# A nanobody against an ASCH domain protein from Nitrososphaerota

This site on an ASCH domain-containing protein from Nitrososphaerota poses a mixed chemical problem. Its strands, loops and helix present largely nonpolar side chains, which a binder can shield from water, alongside exposed backbone, whose polar groups need hydrogen-bond partners when covered. All structures and binding outcomes here are computed predictions, and none comes from an assay.

Target sequence: MLKCLSLRQPYAELVVDGRKIIETRRWNTNFRGKFLIHASKAIDKQSATLLNIDCSKLTKGAVMGLAFLYDVKKYTSKEDFLADKDKHFSINFSAPKYGFLLKGAKKLNKPIPMLGQLGFFDVYHPTFIYC

Starting nanobody: QVQLQESGGGLVQAGGSLRVSCAASGRTSGIAAYAWFRQAPGKEREFLAAMLFDLLTYYGDSVRGRFTISRDYAKNSVDLQLDGLRPEDTAVYYCAAQRAAPSSSRGGGLVYWGQGTQVTVSS

In silico complex, binder last:
């Protein structure tokens, strides 16, 4: 069973490039391990503008790579959150906020089209692999 | 919509090596999983190796350390290198493929199969 997380662009690109090493969410998770990075069809236009990133060339609606989630930190203040700005690439803080700490990012040679789902979701693959 | 073509089978002496290849054609965008199986006469189909998202590899216990799955981008194929071959490795070798999908998706269960390539290992 392989976990996947869907991110809006440009954040999916930043993760698979190894630049974004903290993914932020308003929810916590007990999951740790390797997971697929999926670029949703949605674009965070405000973030793209602030980061001066042209999302027209970026992958949408596809698996782009993988990363490893090794820990989760909870941000309790705006100061703590902004101290990691260079790692998560966000400026908006509202409690509760969690940082998923990532390592081992790898980008696929070719994106693989797939629909996304909310949260960590399971990606189907041949059941004979589990036997 | 997807056709798989195996090649590279043949006759080899015990201790020898072969490389079998799996080329996919048709609507191949979105295929994320390739696997190799084999079936000897009177036996059930046996899992050998898989490659997911061109990154993650898995091996059956009977072939771990002897067989190696790899991607050949120049040939656009998923290959299985068969080393240290034994007469009991004699079988038809099959390629299988599957699209990426969330586990609840309707199309995510379909497995495409090739016609197989014969590998015969003489003593």
């Amino acid at each position: 069973m392989l976990k996947c997380l869907s991110l809006r662009q440009p954040y999916a690109e930043l993760v698979v490039d190894g630049r974004k090493i903290i993914e932020t969410r308003r929810w916590n998770t007990n999951f740790r391990g390797k997971f697929l990075i999926h670029a949703s069809k949605a674009i965070d236009k405000q973030s793209a503008t602030l980061l001066n990133i042209d999302c027209s060339k970026l992958t949408k609606g596809a698996v782009m790579g993988l990363a490893f989630l090794y820990d989760v930190k909870k941000y309790t203040s705006k100061e703590d959150f902004l101290a990691d700005k260079d790692k998560h690439f966000s400026i908006n803080f509202s409690a509760p906020k969690y940082g998923f700490l990532l390592k081992g990012a790898k980008k696929l040679n070719k994106p693989i089209p797939m629909l996304g789902q909310l949260g960590f979701f399971d990606v189907y693959h041949p059941t004979f692999i589990y036997c | 919509q997807v056709q798989l073509q195996e090649s590279g089978g043949g006759l080899v002496q015990a201790g020898g090596s072969l490389r079998v290849s799996c080329a996919a054609s048709g609507r191949t965008s979105g295929i994320a999983a390739y696997a190799w199986f084999r079936q000897a006469p009177g036996k059930e189909r046996e899992f050998l190796a898989a490659m997911l998202f061109d990154l993650l590899t898995y091996y059956g216990d009977s072939v771990r350390g002897r067989f190696t799955i790899s991607r050949d981008y120049a040939k656009n194929s998923v290959d299985l290198q068969l080393d240290g071959l034994r007469p009991e490795d004699t079988a038809v070798y099959y390629c299988a493929a599957q699209r990426a999908a969330p586990s609840s998706s309707r199309g995510g269960g379909l497995v495409y199969w090739g016609q197989g390539t014969q590998v015969t290992v003489s003593s």

Numbering is sequential along each chain and follows no antibody scheme. In the starting model, the binder's CDR2 covers a hydrophobic patch that includes target Leu2, Leu36, Val63 and Ile112. CDR3 forms backbone hydrogen bonds with target Asp122 and Tyr124, and CDR1 sits beside target Ile112. Each trial is built on, and compared with, the best design so far.

## CDR3 and the neighbouring loops

Trial 1 combines A32L, A50S and P102S, which render the binder far less potent in the prediction. Beforehand, binder Ala32 touches target Ile112, Ala50 has no steady partner, and Pro102 rests against target Met114, Gln117 and Phe121. The variant cannot be placed reliably. Losing proline's rigid, nonpolar ring is one possible cause, but the swaps cannot be separated.

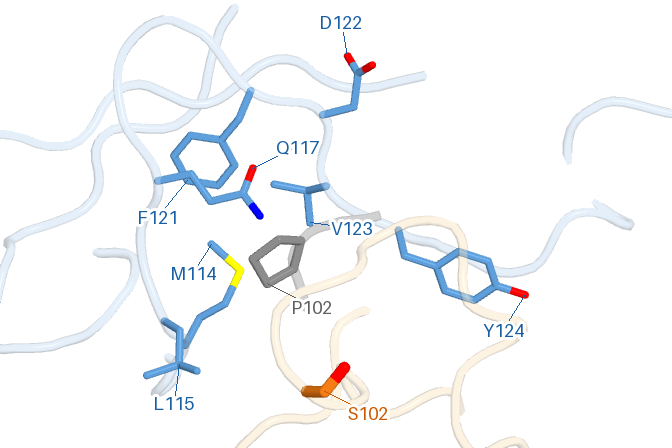
P102S overlaid on the earlier pose near target Met114, Gln117 and Phe121, with the old side chain gray, the new one orange and target residues blue. These views use one predicted model apiece and draw its polar contacts as dashes; only those that persist from model to model count as bonds in the text.

Trial 2 introduces I31L, Q98W and A101G, and the computed verdict is stabilizing. In CDR3, Gln98 contacts target Tyr124, whereas Trp98 lies against Pro126, a plausible match of aromatic and proline rings. Gly101 keeps the backbone hydrogen bond to target Tyr124, and binder residue 31 still only grazes target Ile112. Binder Phe53 loses target Leu108. No swap can take sole credit, and all three carry forward.

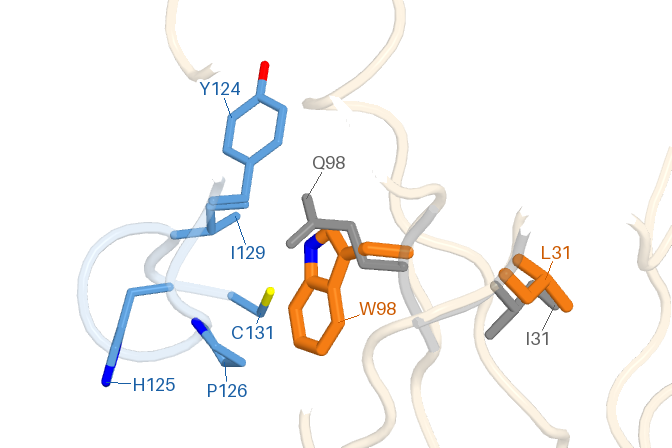
Q98W and I31L, with target Tyr124, His125 and Pro126.

In trial 3, L52N, P102S and S103T appear strongly detrimental to predicted binding. They alter the binder's Leu52, which meets target His125, Pro102, which meets Gln117 and Phe121, and Ser103, which pairs with the Asp122 backbone. No dependable binding geometry emerges. P102S again accompanies a large loss, though again with other swaps.

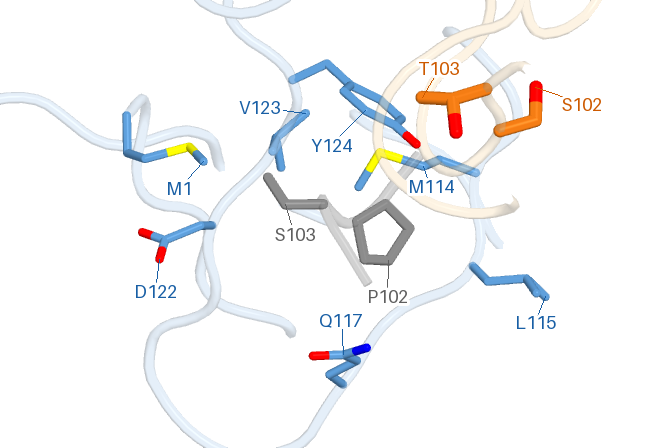
P102S and S103T overlaid on the earlier pose near target Gln117, Asp122 and Tyr124.

With L31V, L55V and W98Q installed in trial 4, the binder is expected to prove much inferior. Val31 remains marginal to target Ile112, and Val55 retains target Leu66 and Leu108, although neighbouring binder Leu56 loses Leu66. Gln98 reaches target Phe128 in place of Pro126. All three side chains shrink, so reduced nonpolar burial may underlie the loss.

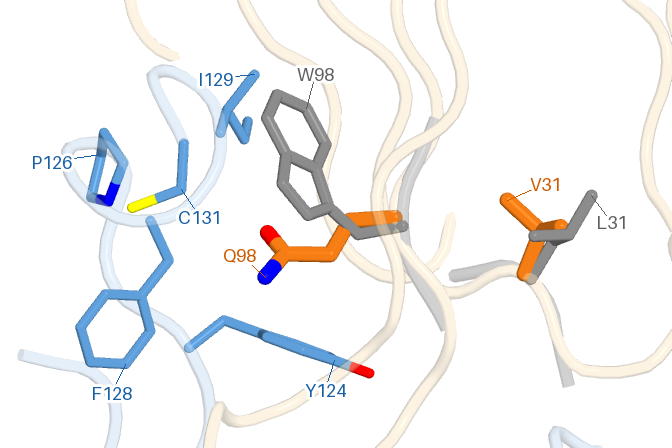
W98Q and L31V, with target Tyr124, Pro126 and Phe128.

## CDR2 and the margins of the interface

In trial 5, L56V and Y58F leave the modelled hold on the target looser. Binder Leu56 spans target Leu2, Lys34 and Leu66, while the shorter Val56 reaches none of them steadily. Phe58 gains target Ile129, where Tyr58 has no steady partner. The new contact apparently fails to offset the lost reach.

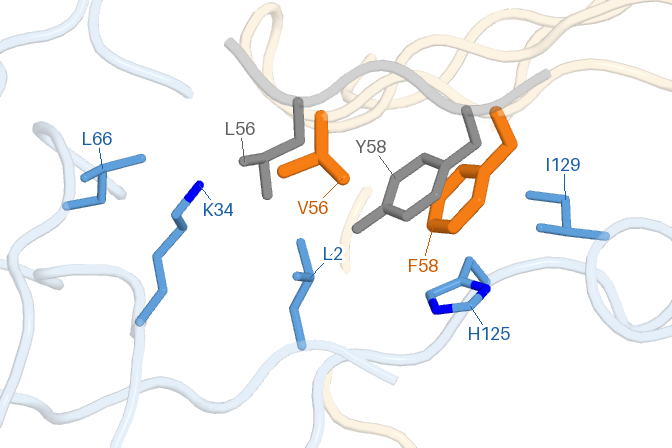
L56V and Y58F, with target Leu2, Lys34, Leu66 and Ile129.

The predicted outcome of trial 6, L110I alone, is a wash. Neither isomer at this CDR3 position makes steady contact with the target, which fits the indifference. Binder Pro102 picks up target Leu115 without evident benefit, and the swap is not kept.

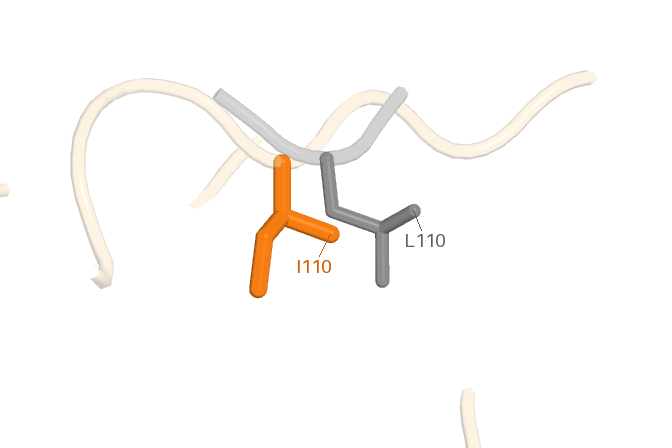
L110I, with no target residue close enough to be drawn.

Trial 7 brings G30N, L31A and G108D, which lower the binder's predicted potency. Binder Gly30 only brushes target Ile112 and Pro113, whereas Asn30 contacts Lys110 and Ile112 and hydrogen-bonds to the Pro111 backbone. Ala31 stays peripheral, and Asp108 gives up glycine's slight contact with target Tyr124. Binder Ala32 loses target Ile112, and Leu56 loses Leu66. An added hydrogen bond thus need not improve the whole interface.

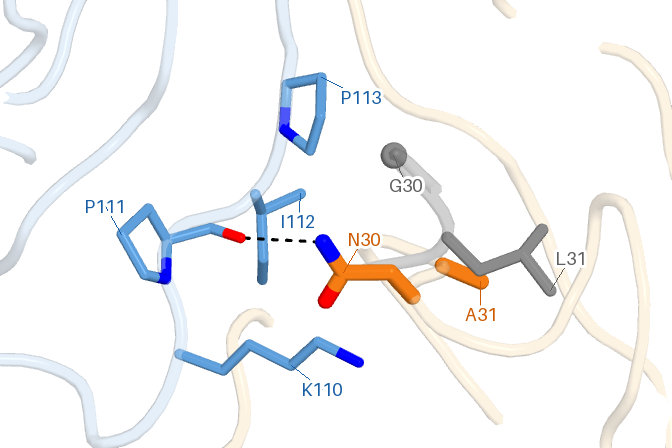
G30N and L31A near target Lys110, Pro111 and Ile112, with the old binder overlaid on the new pose.

For F53Y and G108D in trial 8, the computed verdict is strongly destabilizing. Binder Phe53 sits among target Leu2, Leu36, Val63, Ile112 and Val123, and Tyr53 loses both valines. Asp108 again lacks a steady partner. The hydroxyl probably fits poorly among these aliphatic side chains, although its effect is not isolated.

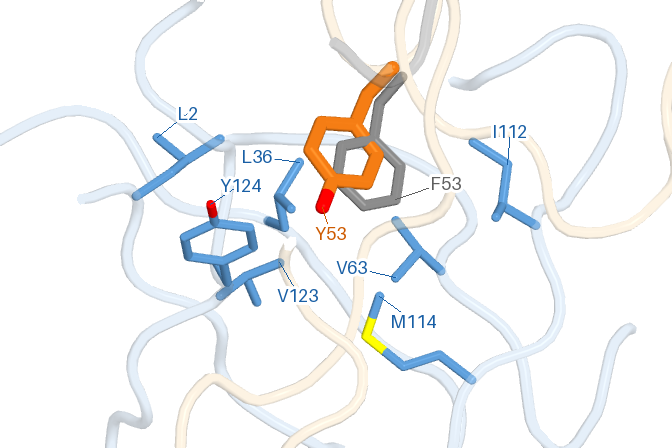
F53Y among target Leu2, Leu36, Val63, Ile112 and Val123.

The swaps of trial 9, A33R, A50M and G108L, appear highly detrimental in the model. In CDR1, Ala33 just reaches target Pro126, while Arg33 contacts both Tyr124 and Pro126. Met50 and Leu108 find no steady partner, and binder Leu56 loses target Leu66. Three enlarged side chains may crowd the binder's loops, but the contacts establish no cause.

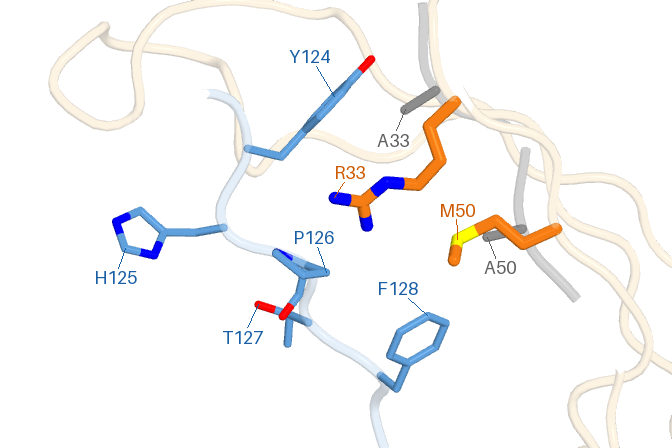
A33R and A50M near target Tyr124, Pro126 and Phe128.

## The CDR3 backbone pairing and CDR1

With G101Q and L110I installed in trial 10, the binder is predicted to be superior. Gln101 preserves glycine's backbone hydrogen bond to target Tyr124 and adds side-chain contact with it, while binder Ser103 gains a hydrogen bond to the target Val123 backbone. Ile110 still has no steady contact. Because L110I alone is neutral on the same background, the gain most likely comes from G101Q. Both swaps carry forward.

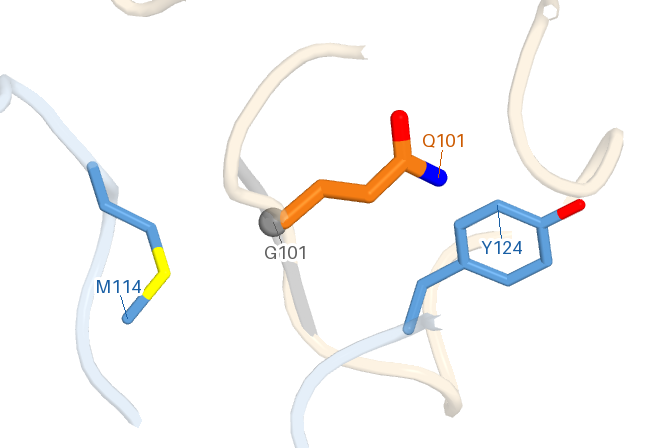
G101Q beside target Met114 and Tyr124.

In trial 11, A50F, L56M and S103W leave the computed hold much looser. Binder residue 50, which in the best design so far touches target Ile129, shifts to Pro126, and Met56 keeps target Leu2 but loses Leu66. Trp103 retains the backbone pairing with target Asp122 and adds contacts with Met1 and Tyr124, but forfeits serine's hydrogen bonds to the Val123 and Tyr124 backbone. Bulk may be a poor substitute for those bonds.

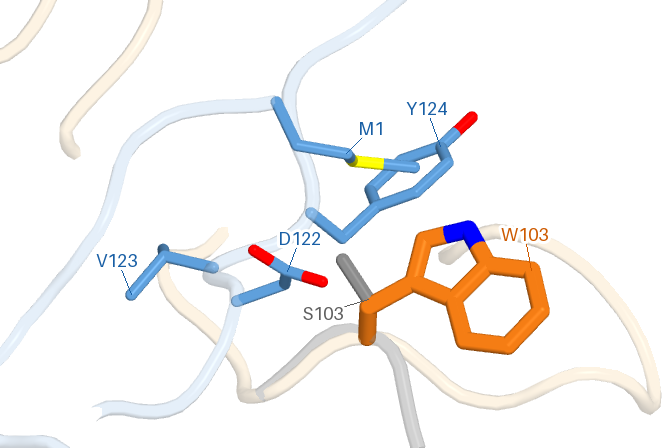
S103W with target Met1, Asp122, Val123 and Tyr124.

The predicted outcome of trial 12, A32G alone, is a gain. Binder Ala32 rests against target Ile112, and Gly32 hardly reaches it, so the contacts do not explain the result. Removing the methyl group may relieve crowding or let CDR1 adopt a better backbone shape. The swap carries forward.

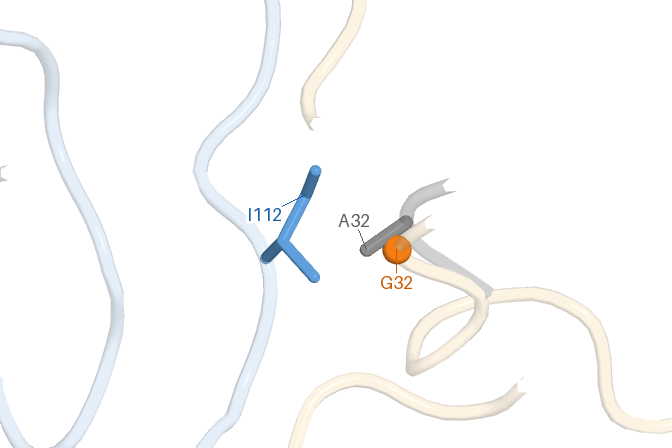
A32G beside target Ile112.

## The hydrophobic patch and its flanking loops

In trial 13, F53K and G109R render the binder far less potent by prediction. Binder Phe53 fills the hydrophobic patch, and Gly109 skims target Tyr124, but the variant has no reliable placement. Burying a lysine charge among leucines and valines is a likely cost, and the arginine may also contribute.

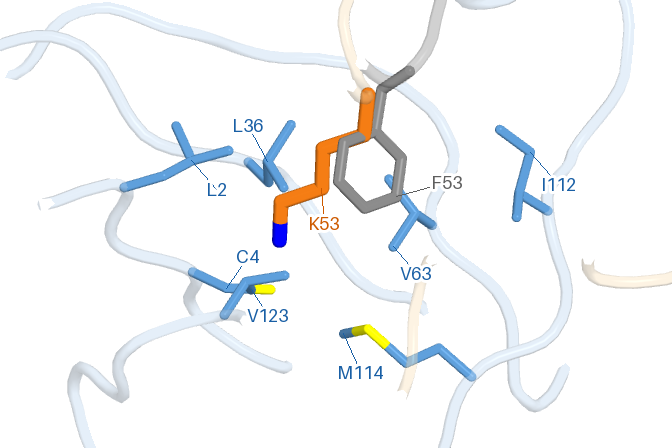
F53K overlaid on the earlier pose among target Leu2, Leu36, Val63 and Val123.

Trial 14 combines L31F, G32P and S103G, with a computed verdict of strongly destabilizing. Binder Leu31 and Gly32 lie at the fringe of target Ile112, and Ser103 bonds along the target backbone from Asp122 to Tyr124. The variant's position is unresolved. Proline restricts the CDR1 backbone, glycine removes the serine hydroxyl and phenylalanine adds bulk, any of which could matter.

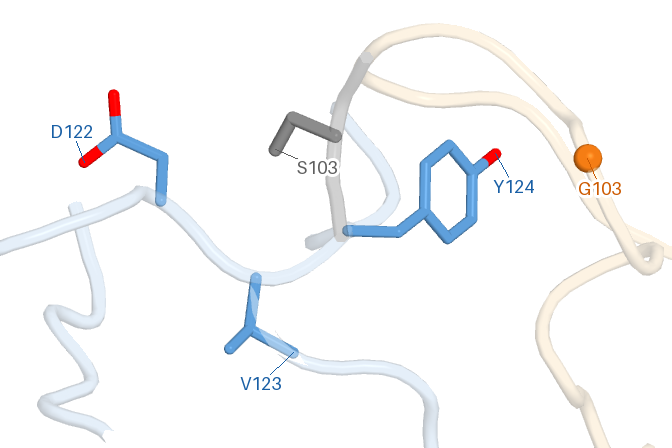
S103G overlaid on the earlier pose beside target Asp122, Val123 and Tyr124.

In trial 15, W98Q and Q101F appear detrimental to modelled binding. Binder Trp98 by this stage spans target Tyr124, Pro126 and Phe128, of which Gln98 keeps only Phe128. Phe101 lies against Tyr124 and preserves the backbone bond, yet binder Ser103 loses its bonds to target Val123 and Tyr124, and framework Phe47 loses target Phe128. Both reversions to Gln98 accompany losses, which supports tryptophan without isolating it.

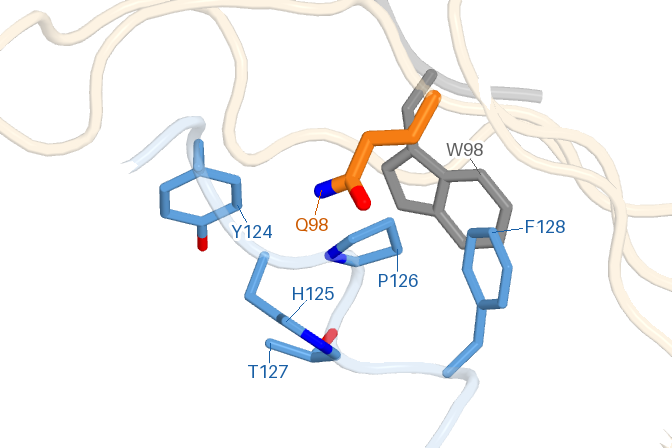
W98Q with target Tyr124, Pro126 and Phe128.

With F53S alone in trial 16, the binder is expected to prove far inferior. The ring's contacts with target Leu2, Leu36, Val63, Ile112 and Val123 give way to a complex that cannot be modelled with confidence. This isolates binder position 53. Together with the tyrosine and lysine variants, it suggests that the patch needs a large, wholly nonpolar side chain.

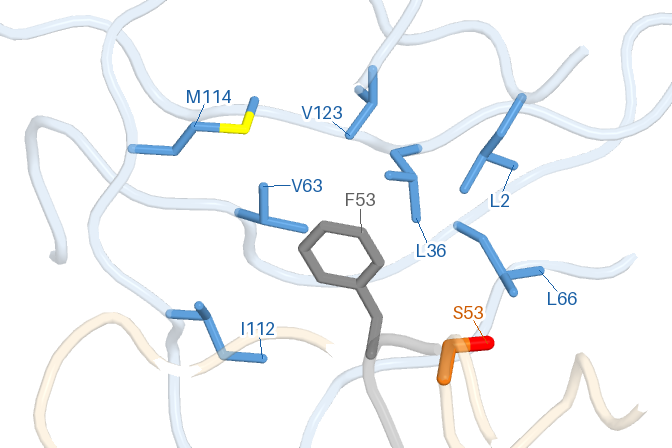
F53S overlaid on the earlier pose among target Leu2, Leu36, Val63 and Ile112.

In trial 17, A100I leaves the predicted hold much looser. In CDR3, Ala100 touches target Met114, whereas Ile100 meets Ile112. Binder Phe53 gains target Leu108 but loses Val63 and Val123, and binder Leu56 loses target Leu2. The branched side chain seems to shift CDR2 on the patch, so extra hydrophobic bulk here comes at a cost elsewhere.

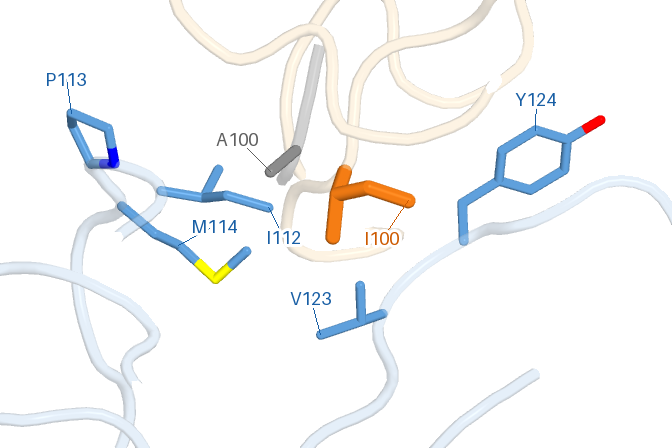
A100I near target Ile112, Met114 and Val123.

The computed outcome of trial 18, S29V, is a large loss. In CDR1, Ser29 lies against target Pro113, and with valine the binder finds no trustworthy pose. So modest a contact does not account for the effect. Serine's small size or its hydroxyl may help shape the loop.

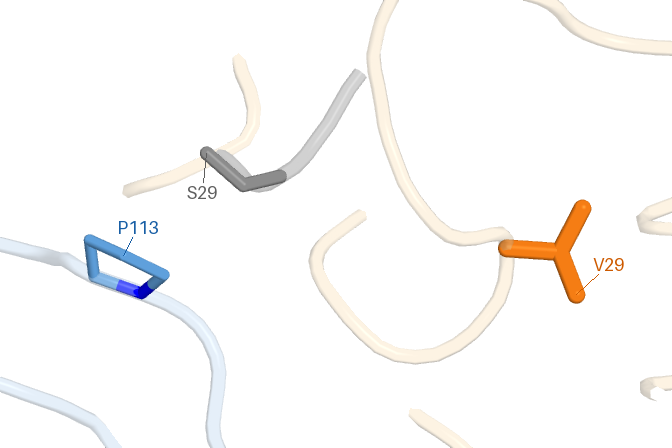
S29V overlaid on the earlier pose beside target Pro113.

## What the target asks of a binder

The best design overall comes from trial 12 and differs from the start by I31L, A32G, Q98W, A101Q and L110I. Its interface is modelled with confidence, and its predicted binding is far better than that of the starting design.

Final nanobody: QVQLQESGGGLVQAGGSLRVSCAASGRTSGLGAYAWFRQAPGKEREFLAAMLFDLLTYYGDSVRGRFTISRDYAKNSVDLQLDGLRPEDTAVYYCAAWRAQPSSSRGGGIVYWGQGTQVTVSS

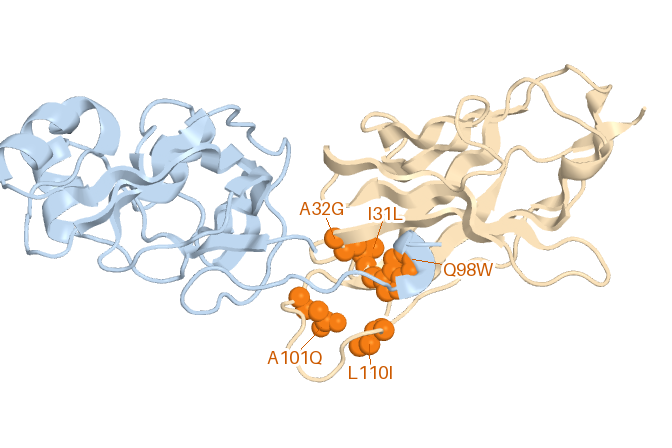
The final complex, with the target pale blue, the binder pale orange and side chains that differ from the start as orange spheres.

The predictions favor phenylalanine at binder position 53, seated among target Leu2, Leu36, Val63, Ile112 and Val123, with Leu55 and Leu56 covering the adjacent nonpolar surface. They also favor broad aromatic cover for target Tyr124, Pro126 and Phe128, supplied by binder Trp98 and supported at Phe128 by framework Phe37 and Phe47.

In CDR3, the favored arrangement pairs binder Gln101 and Ser103 with the target backbone from Asp122 to Tyr124 and sets Pro102 against target Met114, Gln117 and Phe121. The evidence for Trp98, Pro102, Ser103 and the two leucines comes only from combined swaps.

Single swaps favor small residues at three binder positions: Ser29, Gly32 and Ala100. The predictions argue against polar or charged groups at 53, branched replacements at 29 and 100, and, less directly, added bulk that gains a local contact while disturbing the hydrophobic patch or the CDR3 hydrogen bonds.